# A nanobody against the sensor protein FixL: reading the interface change by change

The target is FixL, an oxygen-sensing protein from Alphaproteobacteria, and the binder is a nanobody of 121 residues. Residues are numbered sequentially along each chain, not by an antibody scheme.

Target sequence, FixL: MDGAFYETLVASLPEAVVVSTPDGRIVYVNGALEDLLGYKAAELEGAEIQTLVPRQPGQRADPMKWLTRWAGEGLQNQSRYLDLTGRTKDGLEMPVDVRVSEATFDGEKRFIISVRDHSARRDEMVRTKERHLLMSRILAVAADAIISVDAAQHITFFNLTAEKMFGYSAEEVMGKSLDMLLPDRFRKHHGKEIEDFAKSKQASRFMNERGAVVGLRKDGTEFPVEATITKVTSGGKPTFTAHIREKAVTS

Starting nanobody: QVQLQESGGGLEQPGGSLRLSCATSGVTSGFSGMGWYRQAPGKQRELVATFFTDLGAGYADFVEGRFTISRDNAKNTVYLQMNGLRPEDTAVYYCHAYNVDDDIYLTSEYWGQGTQVTVSS

Folding the sequences together gives this model.
């Protein structure tokens, strides 16, 4: 369950992610990476990370050894990134910003490698803040309800925390409209907000910016929530994922 | 004997620019990597930027795209272009160079004496 939960969460992120072993074998890529570099996940899982890096004339060092050194080098608590060249499936070389984190899963070390397109550089201060917020949420995910919908706003994923929060089983809601989780008075506005977000360039949006966000349980109870929605395009299909926490009603 | 000499520091206003240079001497071959660290009074030395031969450049997050590292391989010189300077960038900036073996183990490491960068508040 926990592994499937984290895999679904990372799949929903707008940022391209590769997870590797210490010796450089790719164990997971998300849809954003497929879109960025043109590979299908099945082509990359089990492949060497060198598949994604241009071969340099006279290269003397294994790129994975460099990434391992980078992850462990320097000040322990200093956030940092690499400005590298990535290679698409079609052989195009492109500039990318790369971050490497270490994590341990079942006693096995993994490198979590996030990749962002650098080709049309923008205000990096804003993007760095958004990236830090997304990474912080990955680390805190176990407490959040996670709900994904397709472009028609039909539910495609509903985690155990969402089941407990809303009072539905995943089987009850799969394929149904997201509207069933909202009071009638908010349904039109909420549908419009998702449509506007889908057309925007934003990777994520905090839905509470313009007022209270309210959920509706199976038993008819309304409850206040904090919700952040992200979008991910995988295989040419956009999906939208909400990270939801119930707000404390008492102060 | 390998020596690193920084230059280009000084006093600047917020939003201003400086370009730091690190010239090397006593080198018969290049370095595996070169870069910049900084140390403000009472703080630990921290990475600013480093250039890795055959890989690319790495930056601390606080750089936020304001600084760019570059290298003149013919002169074994590394540069740090610093734009959008802020008072918190005030520190001594040290040039750093190193070599590694085929397994990326450090075989040599060198530090300059530092150049002061001051950004008024």
């Amino acid at each position: 369950m926990d592994g499937a939960f984290y895999e679904t969460l990372v799949a929903s992120l707008p940022e391209a992610v590769v997870v590797s072993t210490p010796d450089g074998r790719i164990v997971y890529v998300n849809g954003a990476l497929e879109d960025l570099l043109g590979y299908k996940a099945a082509e990359l899982e089990g492949a060497e990370i060198q598949t994604l890096v241009p071969r340099q004339p006279g290269q003397r060092a294994d790129p994975m050894k460099w990434l391992t050194r980078w992850a462990g080098e320097g000040l322990q608590n200093q956030s940092r990134y690499l400005d590298l060249t990535g290679r698409t499936k079609d052989g195009l070389e492109m500039p990318v910003d790369v971050r490497v984190s270490e994590a341990t899963f079942d006693g096995e070390k993994r490198f979590i490698i996030s990749v962002r397109d650098h080709s049309a550089r923008r205000d990096e201060m804003v993007r760095t803040k958004e990236r830090h917020l997304l990474m912080s949420r990955i680390l805190a995910v176990a407490a959040d309800a996670i709900i994904s919908v397709d472009a028609a706003q039909h539910i495609t994923f509903f985690n155990l925390t969402a089941e407990k929060m809303f009072g539905y089983s995943a089987e009850e809601v799969m394929g149904k409209s997201l509207d069933m989780l909202l009071p009638d008075r908010f349904r039109k506005h909420h549908g419009k907000e998702i449509e506007d977000f889908a057309k925007s360039k934003q990777a994520s949006r905090f839905m509470n910016e313009r007022g209270a966000v309210v959920g509706l349980r199976k038993d008819g109870t309304e409850f206040p929530v904090e919700a952040t929605i992200t979008k991910v395009t995988s295989g040419g299909k956009p999906t939208f994922t909400a990270h939801i926490r119930e707000k404390a009603v008492t102060s | 004997q390998v020596q690193l000499q920084e230059s280009g520091g000084g006093l600047e206003q917020p939003g201003g620019s400086l370009r730091l240079s690190c010239a090397t001497s006593g080198v018969t071959s290049g370095f595996s990597g070169m870069g910049w660290y900084r140390q403000a009074p009472g703080k630990q030395r921290e990475l600013v930027a480093t250039f890795f031969t055959d890989l690319g450049a790495g930056y601390a997050d606080f750089v936020e795209g304001r600084f760019t590292i570059s290298r003149d391989n013919a002169k074994n010189t590394v540069y740090l272009q610093m734009n959008g300077l802020r008072p918190e960038d005030t520190a001594v900036y040290y040039c750093h160079a190193y070599n590694v073996d085929d397994d990326i183990y450090l075989t040599s490491e060198y530090w300059g004496q530092g150049t002061q960068v001051t950004v008024s508040s």

## The site on FixL

The nanobody sits on a helix of the target running from Pro63 to Trp70, and on the neighbouring strand from Arg80 to Leu84. The helix offers two tryptophans, Trp66 and Trp70, alongside positively charged Lys65 and Arg69. A nearby loop adds an acid, Glu73.

In the starting design, CDR2 residues Phe52 and Leu55 pack on Trp66, and Phe52 also reaches Trp70. Ala57 and Tyr59 pair backbone to backbone with the target's Asp83 and Tyr81. Binder Asp61, in the framework, forms a salt bridge with target Arg99. In CDR3, Val100 packs on Arg69 and Ile104 on Lys65. Every structure and every outcome described here is computed; nothing was measured in a laboratory.

## CDR3 over the charged face of the helix

The first candidate carries Ile104Gly, in CDR3. It is predicted to bind much more tightly than the starting design and becomes the best design so far. Ile104 packs on the target's Lys65, whereas Gly104 only grazes Lys65, Thr68 and Arg69. Its neighbours make up the difference: Val100 now packs on Lys65 and Tyr105 on Thr68, though Asp61 no longer packs on Arg80. Probably the small glycine leaves room for the side chains on either side to settle against the helix.

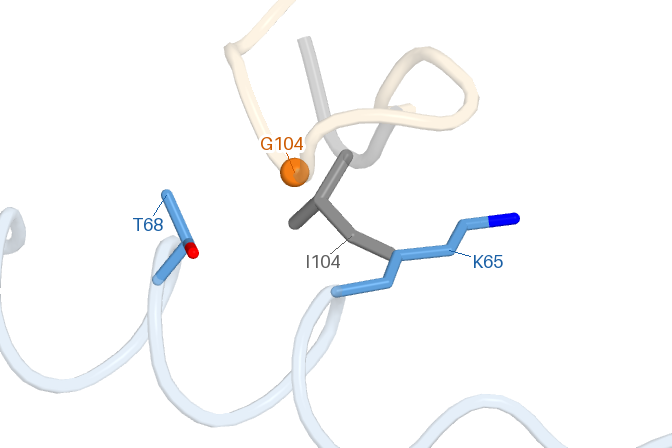
Ile104Gly with target residues Lys65 and Thr68, the old binder laid onto the new pose; the old side chain is gray, the new one orange and the target's residues blue. Throughout, dashed lines are the polar contacts of just the one model drawn; only those that persist from model to model count as bonds in the text.

The next candidate makes one change, Val100Glu. The modelled interface deteriorates, so the design with Gly104 stays in place. Val100 packs on Lys65 and Arg69; Glu100 keeps only a light touch on Arg69, and Tyr105 lets go of Thr68. An acid facing two basic residues sounds attractive, but no salt bridge appears. Here a compact nonpolar side chain seems to be worth more than a charge.

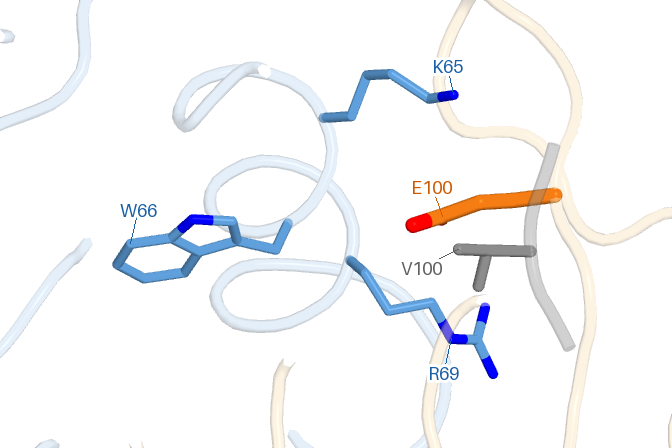
Val100Glu beside target residues Lys65, Trp66 and Arg69.

## CDR2 against the tryptophans

Attention moves to CDR2 with Leu55Phe. This candidate is predicted to bind more tightly, and it is carried forward as the best design so far. Leu55 packs on the target's Trp66 and Leu84; Phe55 keeps both and adds Pro63. The likely reason is that a larger, aromatic side chain covers more of this nonpolar patch.

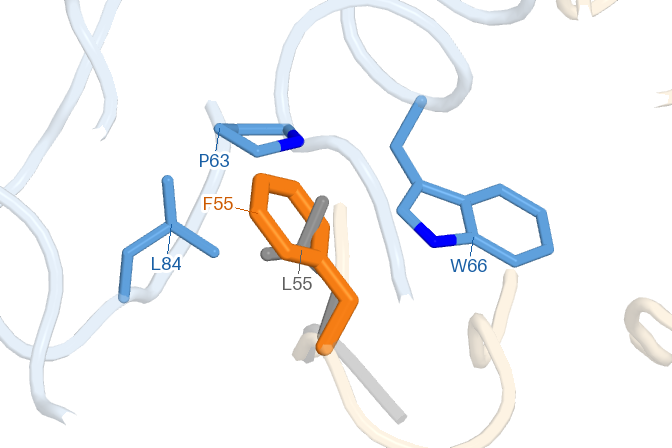
Leu55Phe beside target residues Pro63, Trp66 and Leu84.

Phe52Tyr comes next, in the same loop. Predicted binding is about the same, and the best design so far is unchanged. Tyr52 packs on the same four target residues as Phe52: Trp66, Arg69, Trp70 and Leu82. Elsewhere, Asp61 loses a hydrogen bond to Ser79. The aromatic ring is common to both side chains, which may be why so little shifts.

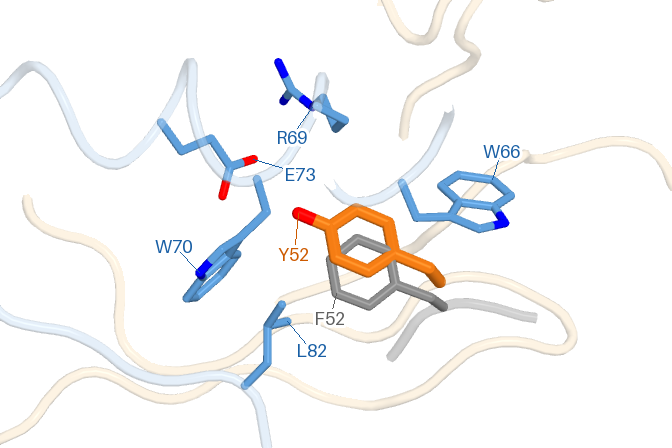
Phe52Tyr beside target residues Trp66, Arg69, Trp70, Glu73 and Leu82.

## CDR2 and the acids of CDR3

Another candidate combines Phe52Tyr with two CDR3 changes, Asp102Glu and Asp103Asn. Its predicted strength is again level with the best design so far, which stays as it was. Tyr52 repeats the packing of Phe52. Residue 102 brushes Lys65 as either acid, and residue 103 brushes Lys65 and Thr68 as either aspartate or asparagine. With such light contacts, these modest swaps plausibly have little to disturb.

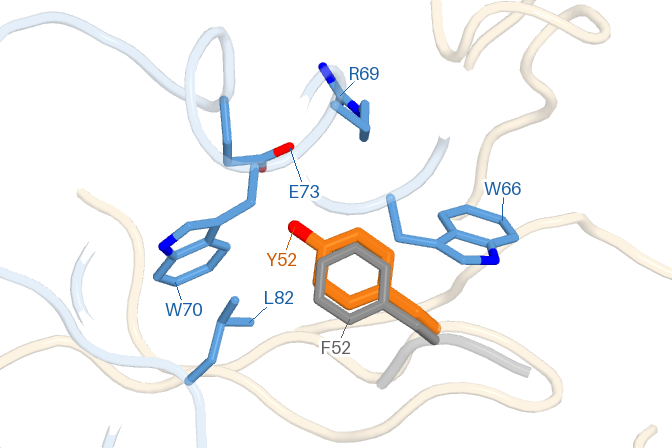
Phe52Tyr, from the candidate that also carries Asp102Glu and Asp103Asn, beside target residues Trp66, Arg69, Trp70, Glu73 and Leu82.

Asp102Tyr is then tried alone. This candidate is predicted to bind much more weakly and is set aside. Both Asp102 and Tyr102 only skim Lys65, and the one listed loss is Tyr105's packing on Thr68, so the contacts do not account for so large a drop. One possibility is that a negative charge is useful near the basic Lys65; Glu102, which keeps that charge, came through without a predicted penalty.

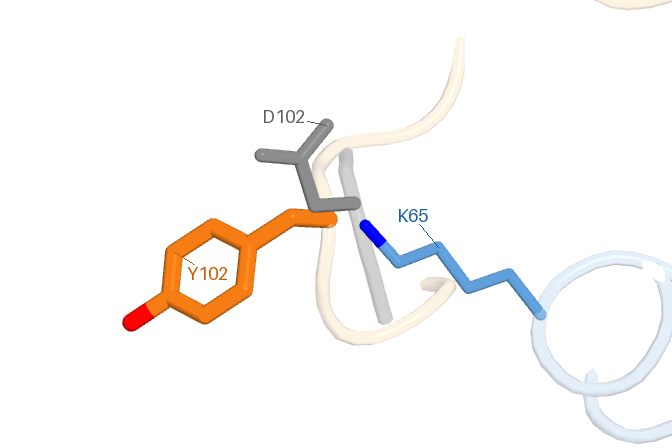
Asp102Tyr beside target residue Lys65.

The neighbouring change, Asp103Asn, is also tested by itself. It leaves predicted binding essentially where it was, and the best design so far holds its place. Asn103 grazes Lys65 and Thr68 just as Asp103 does, while Asp54 in CDR2 picks up packing on the target's Gln59. The two side chains are nearly the same size, and the charge at this position appears to matter little.

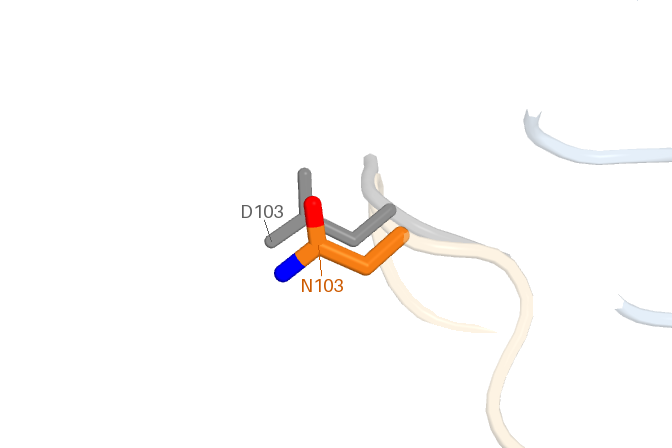
Asp103Asn, with no target residue close enough to be drawn.

## The edge of CDR2 along the strand

Three adjacent CDR2 residues change together in the next candidate: Gly56Phe, Ala57His and Gly58Trp. Predicted binding is far weaker, and nothing is carried forward. In the best design so far, Ala57 pairs backbone to backbone with Asp83, while the two glycines lightly touch the strand around it. For the variant, the model does not settle on a reliable placement of these residues, so no new contacts can be read. Three bulky side chains may simply be too large for this close approach, though the set does not show which one matters most.

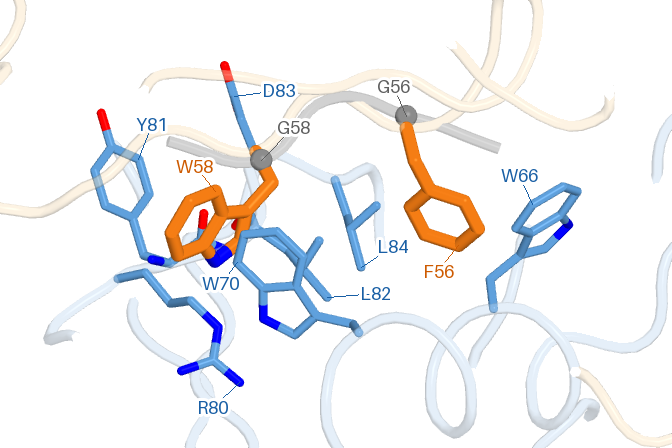
Gly56Phe and Gly58Trp, the variant laid onto the earlier design's pose, with target residues Trp66, Trp70, Arg80, Tyr81, Leu82, Asp83 and Leu84.

## CDR3 with larger side chains

Back in CDR3, a candidate joins Val100Phe, Gly104Tyr and Leu106Arg. It is predicted to bind far more weakly, and the best design so far remains. Some of the new contacts look appealing. Tyr104 packs on Lys65, Trp66 and Arg69, and its side chain hydrogen-bonds to the backbone of Asp62; Arg106 forms a salt bridge with Glu73, and Asp103 forms one with Lys65. Against that, Phe100 gives up Val100's packing on Lys65, Trp66 and Arg69 for a light touch on Glu73. Ser32, Thr50 and Phe52 each lose a contact too. The likeliest reading is that the larger side chains displace a well-packed arrangement, but the changes cannot be separated.

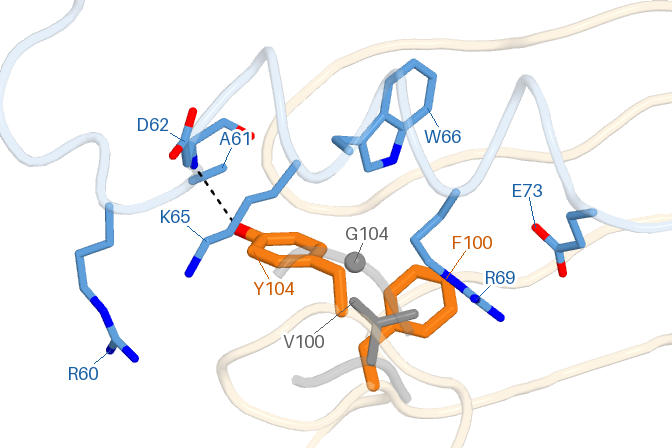
Gly104Tyr and Val100Phe beside target residues Arg60, Ala61, Asp62, Lys65, Trp66, Arg69 and Glu73.

## CDR2 around Trp66

Thr53Pro is a single change in CDR2. It makes no real difference to predicted binding, so the best design so far stands. Thr53 only brushes Trp66, whereas Pro53 packs on it. That extra nonpolar contact earns no visible gain, and the contacts do not say why.

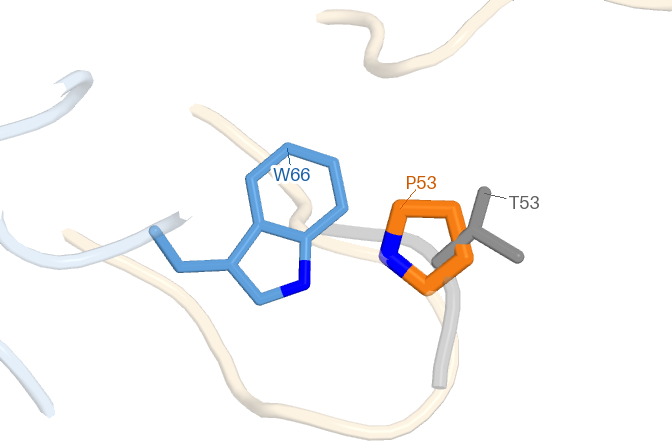
Thr53Pro beside target residue Trp66.

Two positions along, Phe55Tyr adds a hydroxyl group to the ring introduced earlier. The modelled interface deteriorates, and Phe55 is kept. Tyr55 still packs on Pro63 and Trp66, adds Ala61 and Asp62, and makes a side-chain hydrogen bond to the backbone of Asp62. It loses Leu84, however, and both Ser32 and Val100 lose their packing on Trp66. A polar group probably suits this mostly nonpolar patch less well than a plain ring.

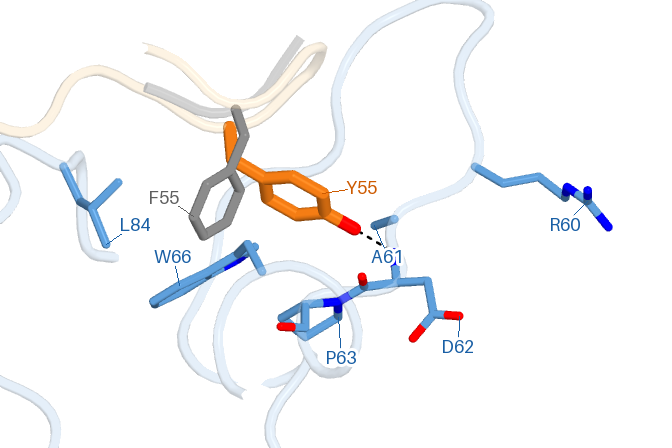
Phe55Tyr beside target residues Arg60, Ala61, Asp62, Pro63, Trp66 and Leu84.

## Changes spread across the loops

The following candidate touches all three CDRs, with Ser32Thr, Phe55Leu and Tyr98Arg. It is predicted to bind much more weakly, leaving the best design so far in place. Thr32 still packs on Trp66. Leu55 holds Pro63 and gains Leu67 but loses Trp66 and Leu84. Tyr98 packs on Arg69, while Arg98 merely touches Trp70 and Glu73; placing a positive charge near Arg69 may be unfavourable. New contacts elsewhere, including a salt bridge from Asp103 to Lys65, do not rescue the prediction. The share owed to each change remains unknown.

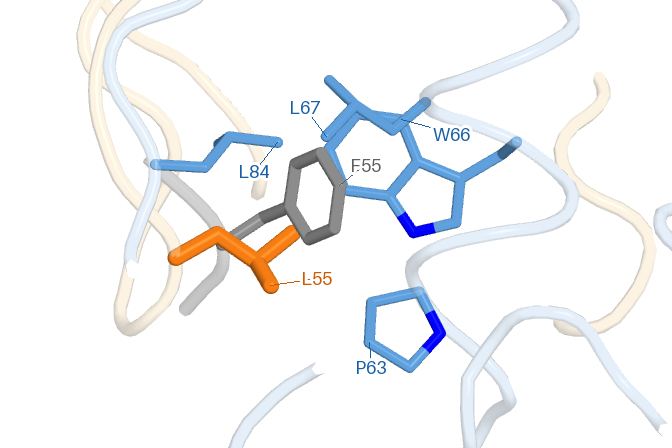
Phe55Leu, from the candidate that also carries Ser32Thr and Tyr98Arg, beside target residues Pro63, Trp66, Leu67 and Leu84.

Next come Phe52Tyr, Tyr98Phe and Asp103Asn together. This candidate is predicted to bind more tightly, and all three changes enter the best design so far. Tyr52 keeps its earlier packing and now also hydrogen-bonds to Glu73. Phe98 packs on Arg69 as Tyr98 does, Asn103 stays at the margin, and Thr50 loses its packing on Trp70. Since Phe52Tyr and Asp103Asn each made little difference alone, the gain may come from Tyr98Phe or from the combination; Tyr98Phe was never tested by itself. The new hydrogen bond is a plausible contributor, not a proven one.

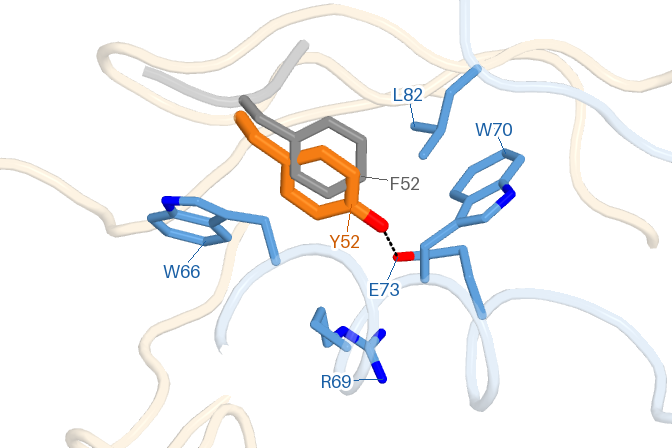
Phe52Tyr, from the candidate that also carries Tyr98Phe and Asp103Asn, beside target residues Trp66, Arg69, Trp70, Glu73 and Leu82.

## CDR3 positions 100, 104 and 105

On this updated background, a candidate carries Ala57Ser, Val100Ile and Gly104Asp. Predicted binding falls sharply, and the changes are dropped. Ser57 preserves the backbone pairing with Asp83. Ile100 still packs on Trp66 but no longer on Lys65 or Arg69, and Tyr105 loses Thr68. Asp104 does pack on Lys65, yet the model lists no salt bridge between them. Adding bulk at 100 and 104 may disturb the packing, although the trio cannot be untangled.

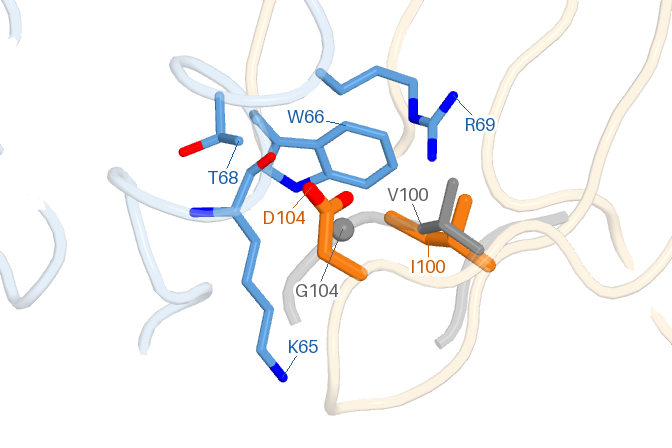
Val100Ile and Gly104Asp beside target residues Lys65, Trp66, Thr68 and Arg69.

Tyr105Trp changes the next residue along. It is predicted to bind more weakly, so Tyr105 stays. Tyr105 packs on Thr68; Trp105 has no steady contact with the target at all. The larger side chain presumably fits this spot poorly.

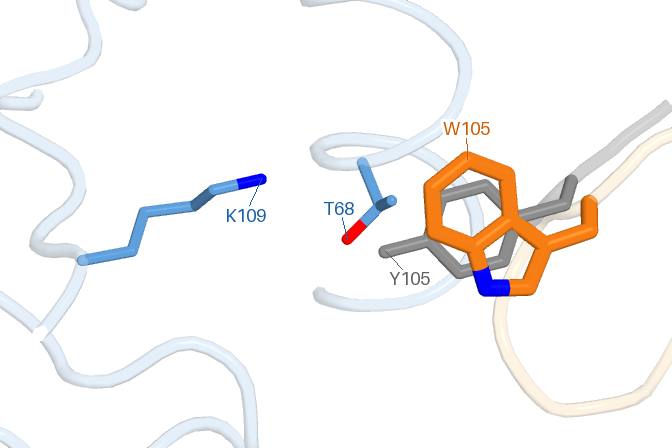
Tyr105Trp beside target residues Thr68 and Lys109.

Finally, Gly104Thr puts a modest side chain back at position 104. The modelled interface deteriorates, and glycine is retained. Thr104 makes no lasting contact with the target, Val100 loses Arg69 and Tyr105 loses Thr68. Asp102 gains a salt bridge with Lys65, and Phe55 and Phe98 gain packing on Leu67 and Trp66, but these do not compensate in the prediction. Even a small side chain here seems to unsettle its neighbours.

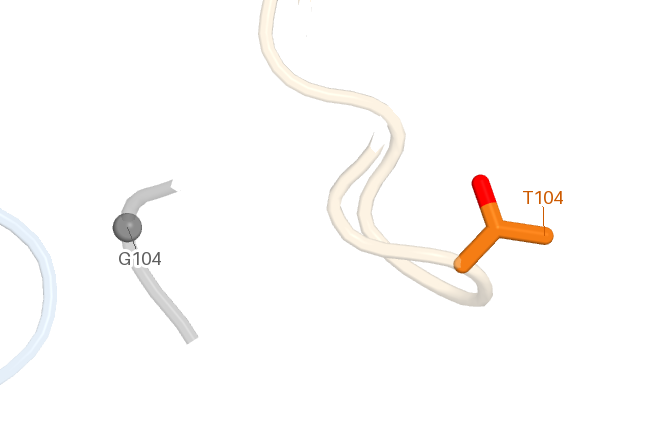
Gly104Thr, the old binder laid onto the new pose, with no target residue close enough to be drawn.

## The design that comes out ahead

The overall best is the candidate that brought in Tyr52, Phe98 and Asn103 on top of Phe55 and Gly104. It is predicted to bind far more tightly than the starting nanobody.

Final nanobody: QVQLQESGGGLEQPGGSLRLSCATSGVTSGFSGMGWYRQAPGKQRELVATFYTDFGAGYADFVEGRFTISRDNAKNTVYLQMNGLRPEDTAVYYCHAFNVDDNGYLTSEYWGQGTQVTVSS

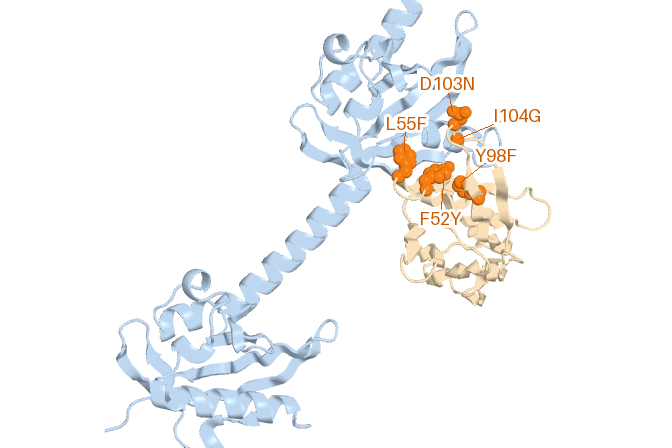
The whole final complex, target pale blue and binder pale orange, with the side chains that differ from the start shown as orange spheres.

## What this target wants from a binder

The predictions favor a snug, mostly nonpolar surface against the FixL helix. Position 55 does best with phenylalanine over Pro63, Trp66 and Leu84; both leucine and tyrosine fare worse there. Position 52 wants an aromatic ring against Trp66 and Trp70, and tyrosine can also reach Glu73. Position 98 accepts an aromatic residue against Arg69, while arginine appears only in a much weaker combination.

In CDR3, glycine at 104 is the clearest preference, since every side chain tried there accompanies a weaker prediction. Valine at 100 and tyrosine at 105 look well matched to their neighbours on the helix. An acid at 102 seems worth keeping, whereas 103 tolerates aspartate or asparagine.

Along the strand, the small residues at 56 to 58 are best left small, though their separate roles are untested. The salt bridge from Asp61 to Arg99 persists in the final model, but no change probed it.

What to avoid is bulk where the loops approach closely, and charge or polarity added for the sake of one attractive contact. Several candidates gained a hydrogen bond or salt bridge and were still predicted to bind more weakly, because new contacts count for little if the surrounding packing is lost.